# Fitting a nanobody to the helical face of CbpM

The chemical problem at this site was that greasy and charged side chains sat side by side. The target, the chaperone modulator CbpM from Bacteroidota, offered a mostly helical surface where leucines, valines and isoleucines were mixed with arginines and acids. A binder had to cover the nonpolar patches without burying charges that had no partner.

Target sequence: MNQDELVALKILCTHYEVDMSFFSRLHELDLIEIYTEKQVDYVHRDKVGDIERMIRLHMELDINHEGIDTIFNLLDKIDRLESEVTSMRNKLRRYEEDL

Starting nanobody (VHH): DVQLVESGGGLVQAGGSLRVSCAASGRGISKYDLGWFRQAPGKEREFVAAITPLLGDTYYADSVKGRFTISRDSAKNTVYLQMNSLKPEDTAVYYCAAGLNLLGPRYRGGLYGSYWGQGTQVTVSS

Every structure and every effect on binding below came from computation, with nothing measured at the bench. Each step was made on the best design up to that point, which I call the parent sequence, and was compared with it. Mutations were always in the nanobody, whose binding loops are CDR1, CDR2 and CDR3.

## CDR3 near target Leu75, and CDR2 near target Val48

The first step was R106Y in CDR3, where the arginine had rested against target Leu75 and formed a salt bridge with target Asp76. The mutation left predicted affinity about as it was. The tyrosine lay against target Arg53 instead, so new packing may have made up for the lost charge pair. The parent sequence kept Arg106.

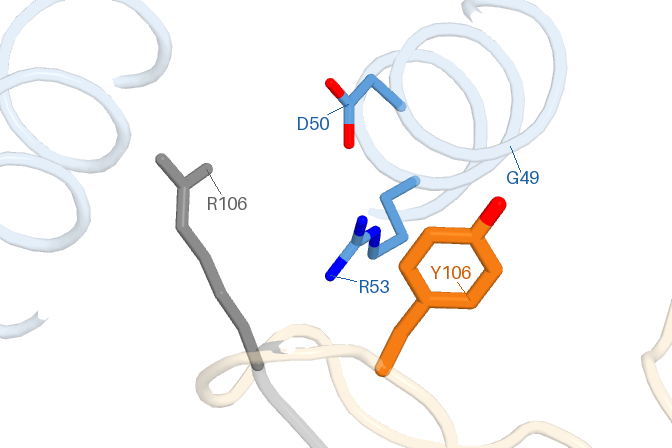
R106Y near target Gly49, Asp50 and Arg53, with the old binder laid onto the new pose, the old side chain in gray, the new one in orange and target residues in blue. Only one of the repeated predictions is pictured each time, with dashes for its possible hydrogen bonds; the text follows the consensus of the predictions, so the two can differ.

T52V changed a CDR2 threonine that had only grazed target Glu52. Against the parent sequence, it likely lost on predicted binding. The variant could not be placed reliably on the target, and it was dropped. Valine is nearly the same shape as threonine, so I suspected that the hydroxyl mattered, either to the loop or to its polar surroundings.

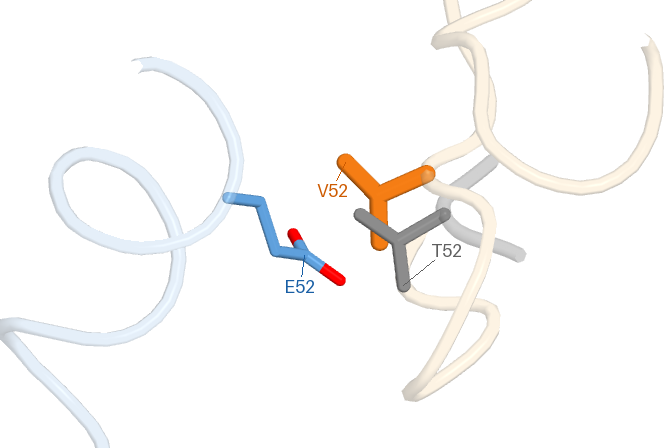
T52V beside target Glu52.

L55V shortened a CDR2 leucine that had lain against target Arg45 and Val48. Judged against the parent sequence, the variant's modelled hold was looser. No dependable pose emerged, but valine may simply have been too short to reach Val48 and the hydrocarbon stem of Arg45. Leu55 stayed.

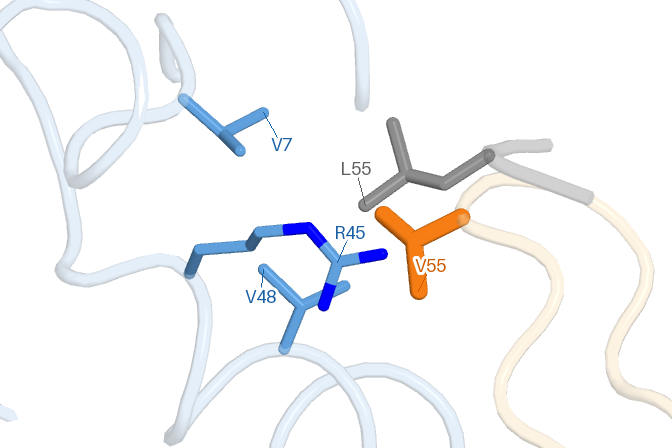
L55V with target Val7, Arg45 and Val48.

## The far end of CDR3

G110Y put a large aromatic residue where glycine had made no lasting contact with the target. It was predicted to strengthen binding, and the variant became the parent sequence. Tyr110 made no lasting contact either. Elsewhere, binder Pro53 gained packing against target Tyr16, and binder Arg108 gained a salt bridge with target Glu82. The benefit therefore looked indirect. Glycine allows more backbone conformations than any other residue, and replacing it may have steadied the loop.

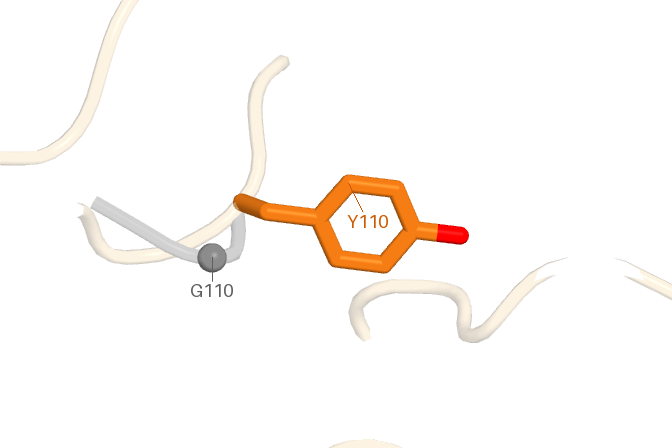
G110Y, with no target residue close enough to draw.

S114V replaced a serine at the base of CDR3 that also had no persistent target partner. The computed outcome for target engagement was a loss, so serine stayed. The valine found no partner of its own. Binder Leu55 picked up target Val7, but the salt bridge from binder Asp33 to target Arg56 disappeared, as did the packing of binder Pro53 against target Tyr16 and of binder Leu100 against target Leu61. A branched residue here may have shifted how the loops met the target.

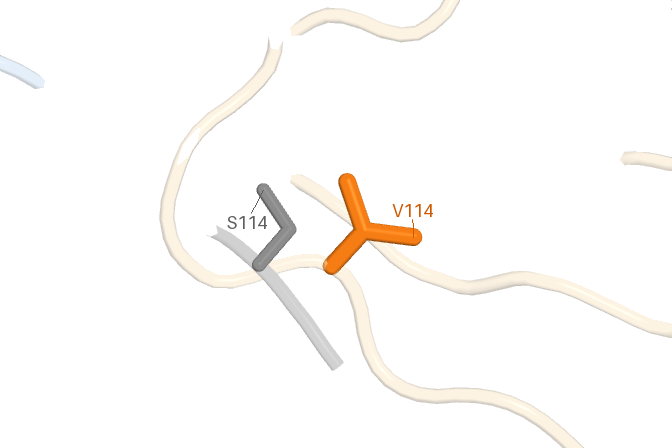
S114V, with no target residue within drawing range.

## CDR1 and CDR2 around target Tyr16 and Arg45

L54T and L55P came together in CDR2. Leu54 had nestled among target Ile11, Leu12, His15 and Tyr16, while Leu55 had covered target Arg45 and Val48. The computed guess was that the pair weakened binding greatly, and neither mutation was kept. There was no trustworthy pose to inspect. Threonine offers less nonpolar surface and proline restricts the backbone, so either or both could have been responsible.

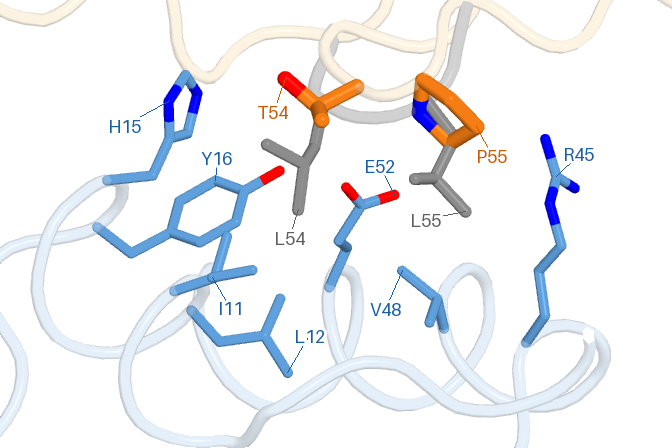
L54T and L55P laid onto the earlier design's pose, near target Ile11, Leu12, His15, Tyr16, Arg45 and Val48.

D57T exchanged the CDR2 aspartate that had formed a salt bridge with target Arg45. The thing to note was a drop in predicted affinity. Thr57 had no regular contact with the target, and new packing between binder Leu103 and target Arg53 apparently did not compensate. The missing negative charge was the likeliest cause, and Asp57 was retained.

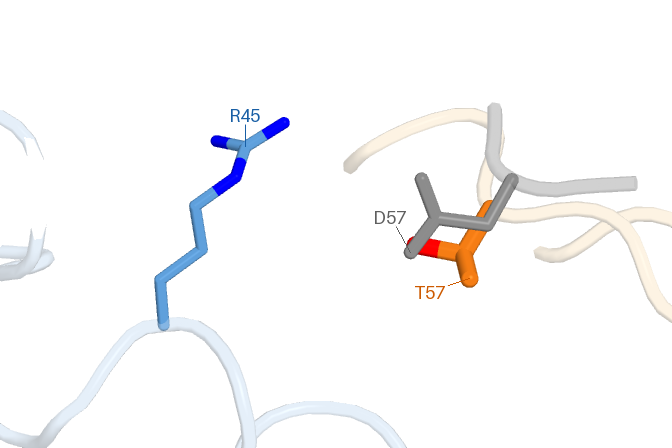
D57T beside target Arg45.

K31F altered a CDR1 lysine that had leaned on target Tyr16, paired with target Glu17 and shared a backbone hydrogen bond with target Arg56. Against the parent sequence, it was expected to lose on binding, and it was set aside. Its placement on the target was uncertain. Lysine probably suited this spot because it supplied both a hydrocarbon stem for the ring and a positive tip for the acid, whereas phenylalanine could supply only packing.

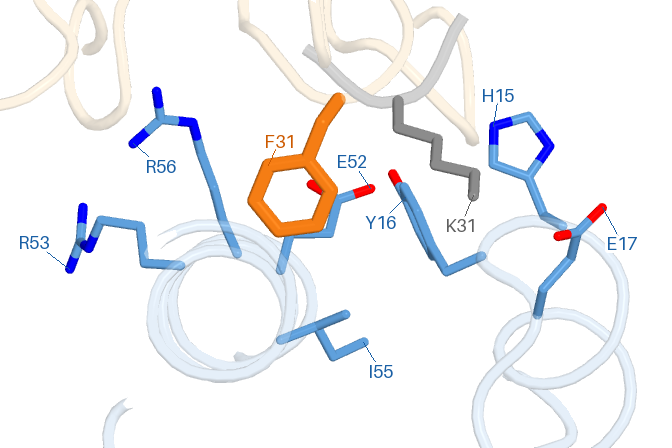
K31F among target residues including His15, Tyr16, Glu17 and Arg56.

P53L replaced the CDR2 proline that had sat against target Tyr16 and Glu52. Compared with the parent sequence, the variant's predicted hold was far looser, so proline stayed. No convincing complex was found. Leucine may have been too bulky for the space, or the loop may have needed proline's rigidity to present the neighboring leucines.

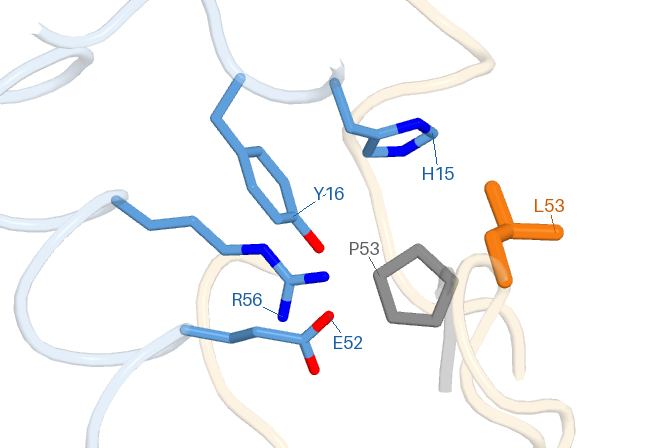
P53L with target His15, Tyr16, Glu52 and Arg56.

## The target's arginine stretch, Arg45 to Arg56

L103F enlarged a CDR3 leucine that had no sustained contact with the target. It left modelled binding essentially unchanged. The ring only brushed target Arg53, which suggested a peripheral position where extra bulk buried little surface. The mutation was not carried forward.

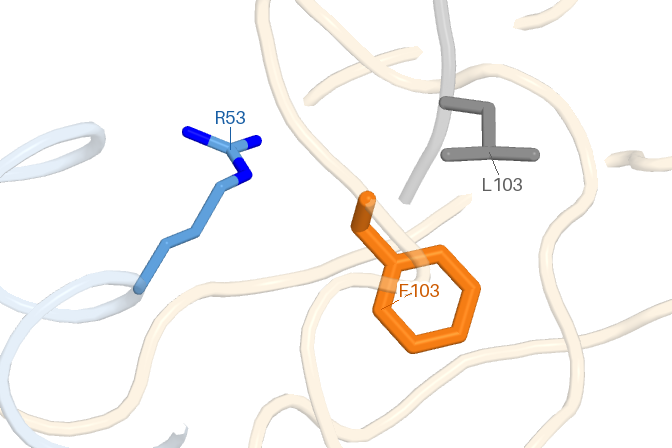
L103F near target Arg53, with the old binder laid onto the new pose.

L55W and L100E were made in one step. Leu55 had touched target Arg45 and Val48, while Leu100 in CDR3 had lain across target Arg56, Glu60 and Leu61, with a backbone hydrogen bond to Arg56. The predicted outcome for engagement was a large loss, and both were discarded. No reliable pose was available. Tryptophan might have crowded its patch, and glutamate might have been repelled by target Glu60, but the two effects could not be separated.

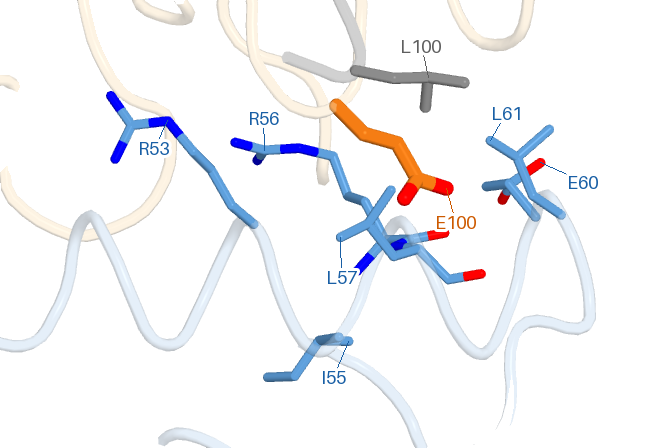
L100E laid onto the earlier design's pose, near target residues including Arg56, Glu60 and Leu61.

D57A trimmed the binder's salt-bridge partner for target Arg45 down to a methyl group. My expectation from the modelling was weaker binding, and the parent sequence stood. Ala57 held no steady contact, and a salt bridge that binder Arg106 had been making with target Asp50 in this parent also vanished. Since a polar and a nonpolar neutral residue had now both fallen short at position 57, the carboxylate seemed to be what counted.

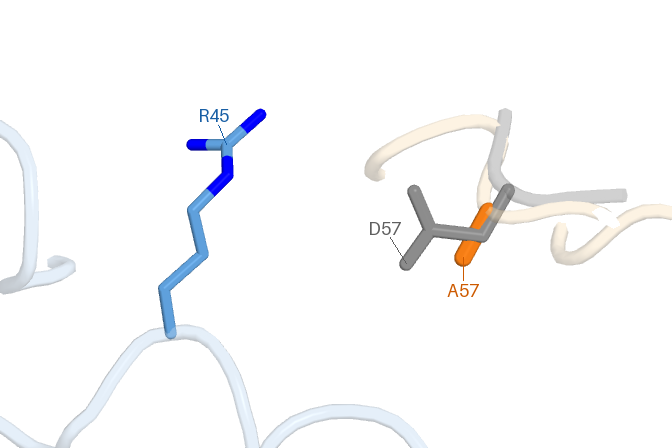
D57A beside target Arg45.

D57E and L100R lengthened the acid that had paired with target Arg45 and put a positive charge where leucine had met target Arg56, Glu60 and Leu61. Together they sharply lowered computed affinity, and neither was adopted. The variant had no well-defined pose. Glutamate kept the charge but may have misplaced it, and arginine may have been repelled by target Arg56. Both charges had now fared badly at position 100, although each came with a second mutation, so a preference for leucine remained an inference.

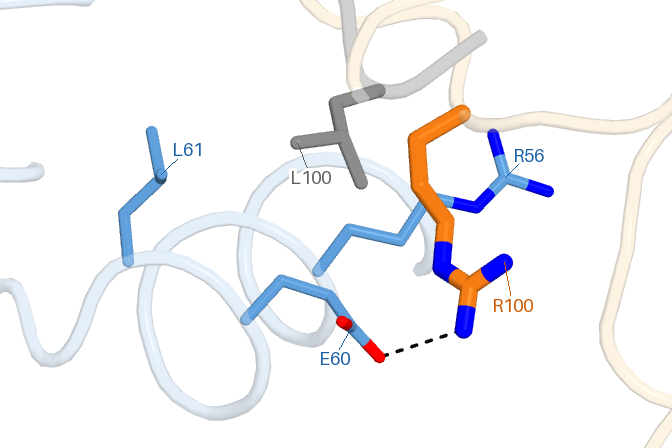
L100R with target Arg56, Glu60 and Leu61.

L55I swapped the leucine lying against target Arg45 and Val48 for its isomer. Against the parent sequence, it likely won on predicted binding, and it was carried forward alongside G110Y. Ile55 kept both contacts and added a backbone hydrogen bond with Arg45. In CDR3, Asn101 gained a backbone hydrogen bond with target Arg56, and Leu102 settled against target Arg56 and Leu57. In exchange, binder Pro53, Leu100 and Arg106 lost their respective contacts with target Tyr16, Leu61 and Asp50.

Valine and isoleucine both branch next to the backbone, so branching alone could not explain their opposite results. More plausibly, isoleucine kept enough bulk to cover the patch while letting the nanobody seat itself a little differently.

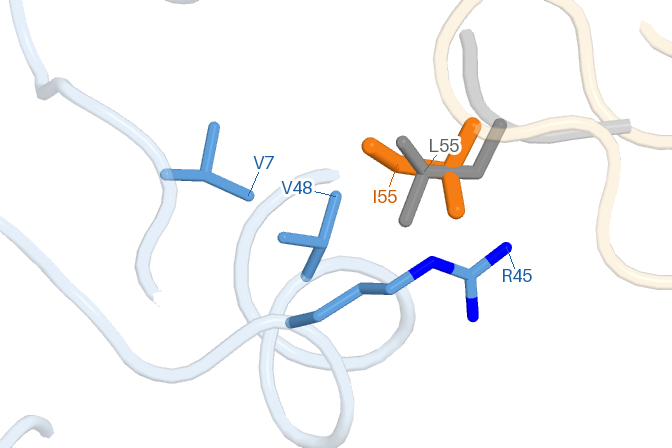
L55I with target Val7, Arg45 and Val48.

## Loop supports and the edges of the interface

S114V was tried again on the new parent sequence, where the serine still had no regular target contact. Judged against that parent, the variant's computed hold was much looser, and Ser114 was kept. This time no credible pose was obtained. Direct contacts did not explain the result, but losses in two backgrounds hinted that the serine helped to support CDR3.

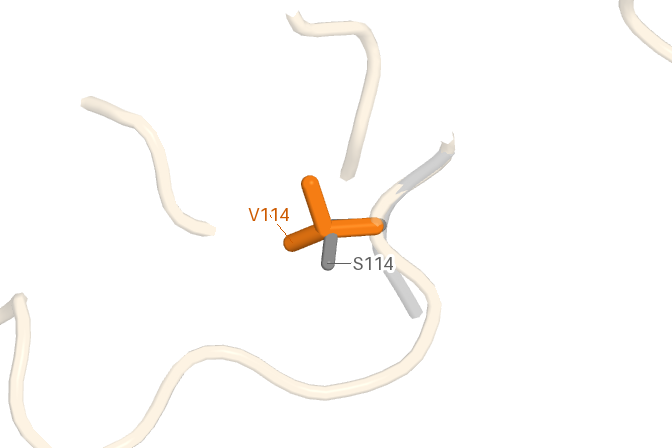
S114V laid onto the earlier design's pose, with no target residue near enough to draw.

I29L in CDR1 was combined with Y107W in CDR3. Ile29 had lacked a stable target partner, and Tyr107 had only skimmed target Leu75 and Ile78. The pair was predicted to weaken binding substantially and was rejected. Trp107 did pack against target Arg53 and Leu75, and binder Pro53 regained target Tyr16, but binder Lys31 lost its backbone hydrogen bond with target Arg56. Either mutation could have disturbed the fit, and the added packing was no guide to the overall result.

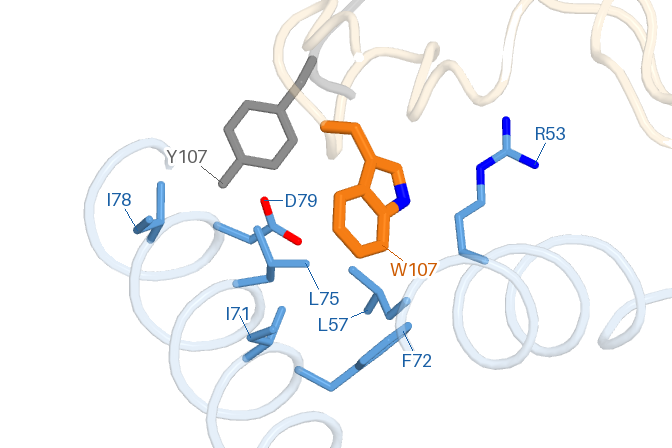
Y107W among target residues including Arg53, Leu75, Ile78 and Asp79.

I55L and R108W restored leucine in CDR2 and placed a large aromatic residue in CDR3. Ile55 had contacted target Arg45 and Val48, with a backbone hydrogen bond to Arg45, while Arg108 no longer had a lasting partner in this parent sequence. The modelled outcome for engagement was an improvement, and both mutations were kept. Leu55 preserved the isoleucine's contacts, including the hydrogen bond, and also reached target Val7. Trp108 made no steady target contact, but its neighbor Tyr107 gained a hydrogen bond with target Glu82.

With leucine restored, this variant differed from the earlier G110Y parent only by R108W. That pointed to a benefit from the tryptophan, perhaps through the shape of CDR3, although it did not settle whether leucine or isoleucine was its better companion.

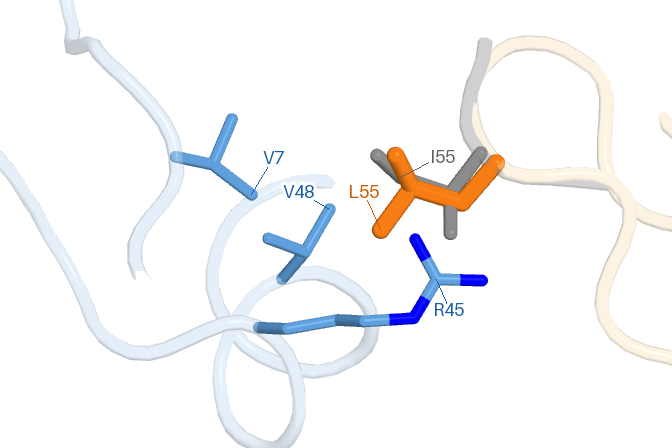
I55L with target Val7, Arg45 and Val48.

## The interface as a whole

The best design overall: DVQLVESGGGLVQAGGSLRVSCAASGRGISKYDLGWFRQAPGKEREFVAAITPLLGDTYYADSVKGRFTISRDSAKNTVYLQMNSLKPEDTAVYYCAAGLNLLGPRYWGYLYGSYWGQGTQVTVSS

It differed from the start only by G110Y and R108W, yet it was predicted to bind far better. Confidence in its modelled interface was moderate.

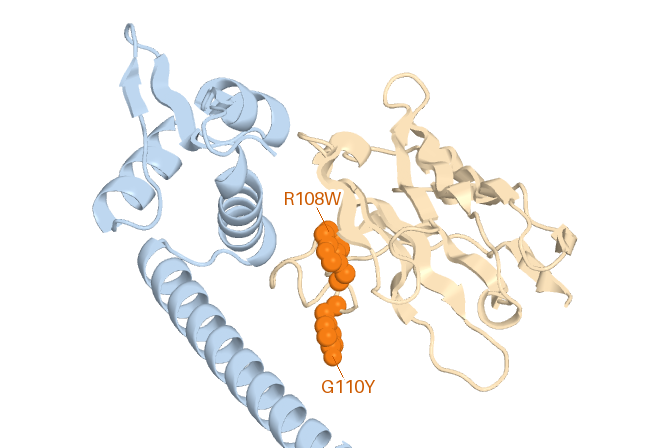
The whole final complex, with the target in pale blue, the binder in pale orange and the side chains that differ from the start as orange spheres.

The predictions favored medium-sized nonpolar side chains flanked by matched charges. In CDR2, that meant Leu54 against target Ile11, Leu12 and His15, leucine or isoleucine at position 55 against target Arg45 and Val48, and Thr52 and Pro53 left in place. Binder Lys31, Asp33 and Asp57 paired with target Glu17, Arg56 and Arg45, respectively. In CDR3, Leu100, Asn101 and Leu102 gathered around target Arg56, Tyr112 covered target Leu61, and Arg106 and Tyr107 met the acidic patch formed by target Asp79 and Glu82. Several of these positions were never mutated alone, so their roles rested mainly on the modelled contacts.

The predictions disfavored removing the charge at position 57, replacing Lys31 with phenylalanine, shortening position 55, and putting leucine at 53 or valine at 52 or 114. On the weaker evidence of paired mutations, they also argued against a charge at 100, threonine at 54, and proline or tryptophan at 55. What they favored was keeping the nonpolar patches and their neighboring salt bridges intact, with aromatic residues at CDR3 positions 108 and 110, where the gains appeared to come without steady contact with the target.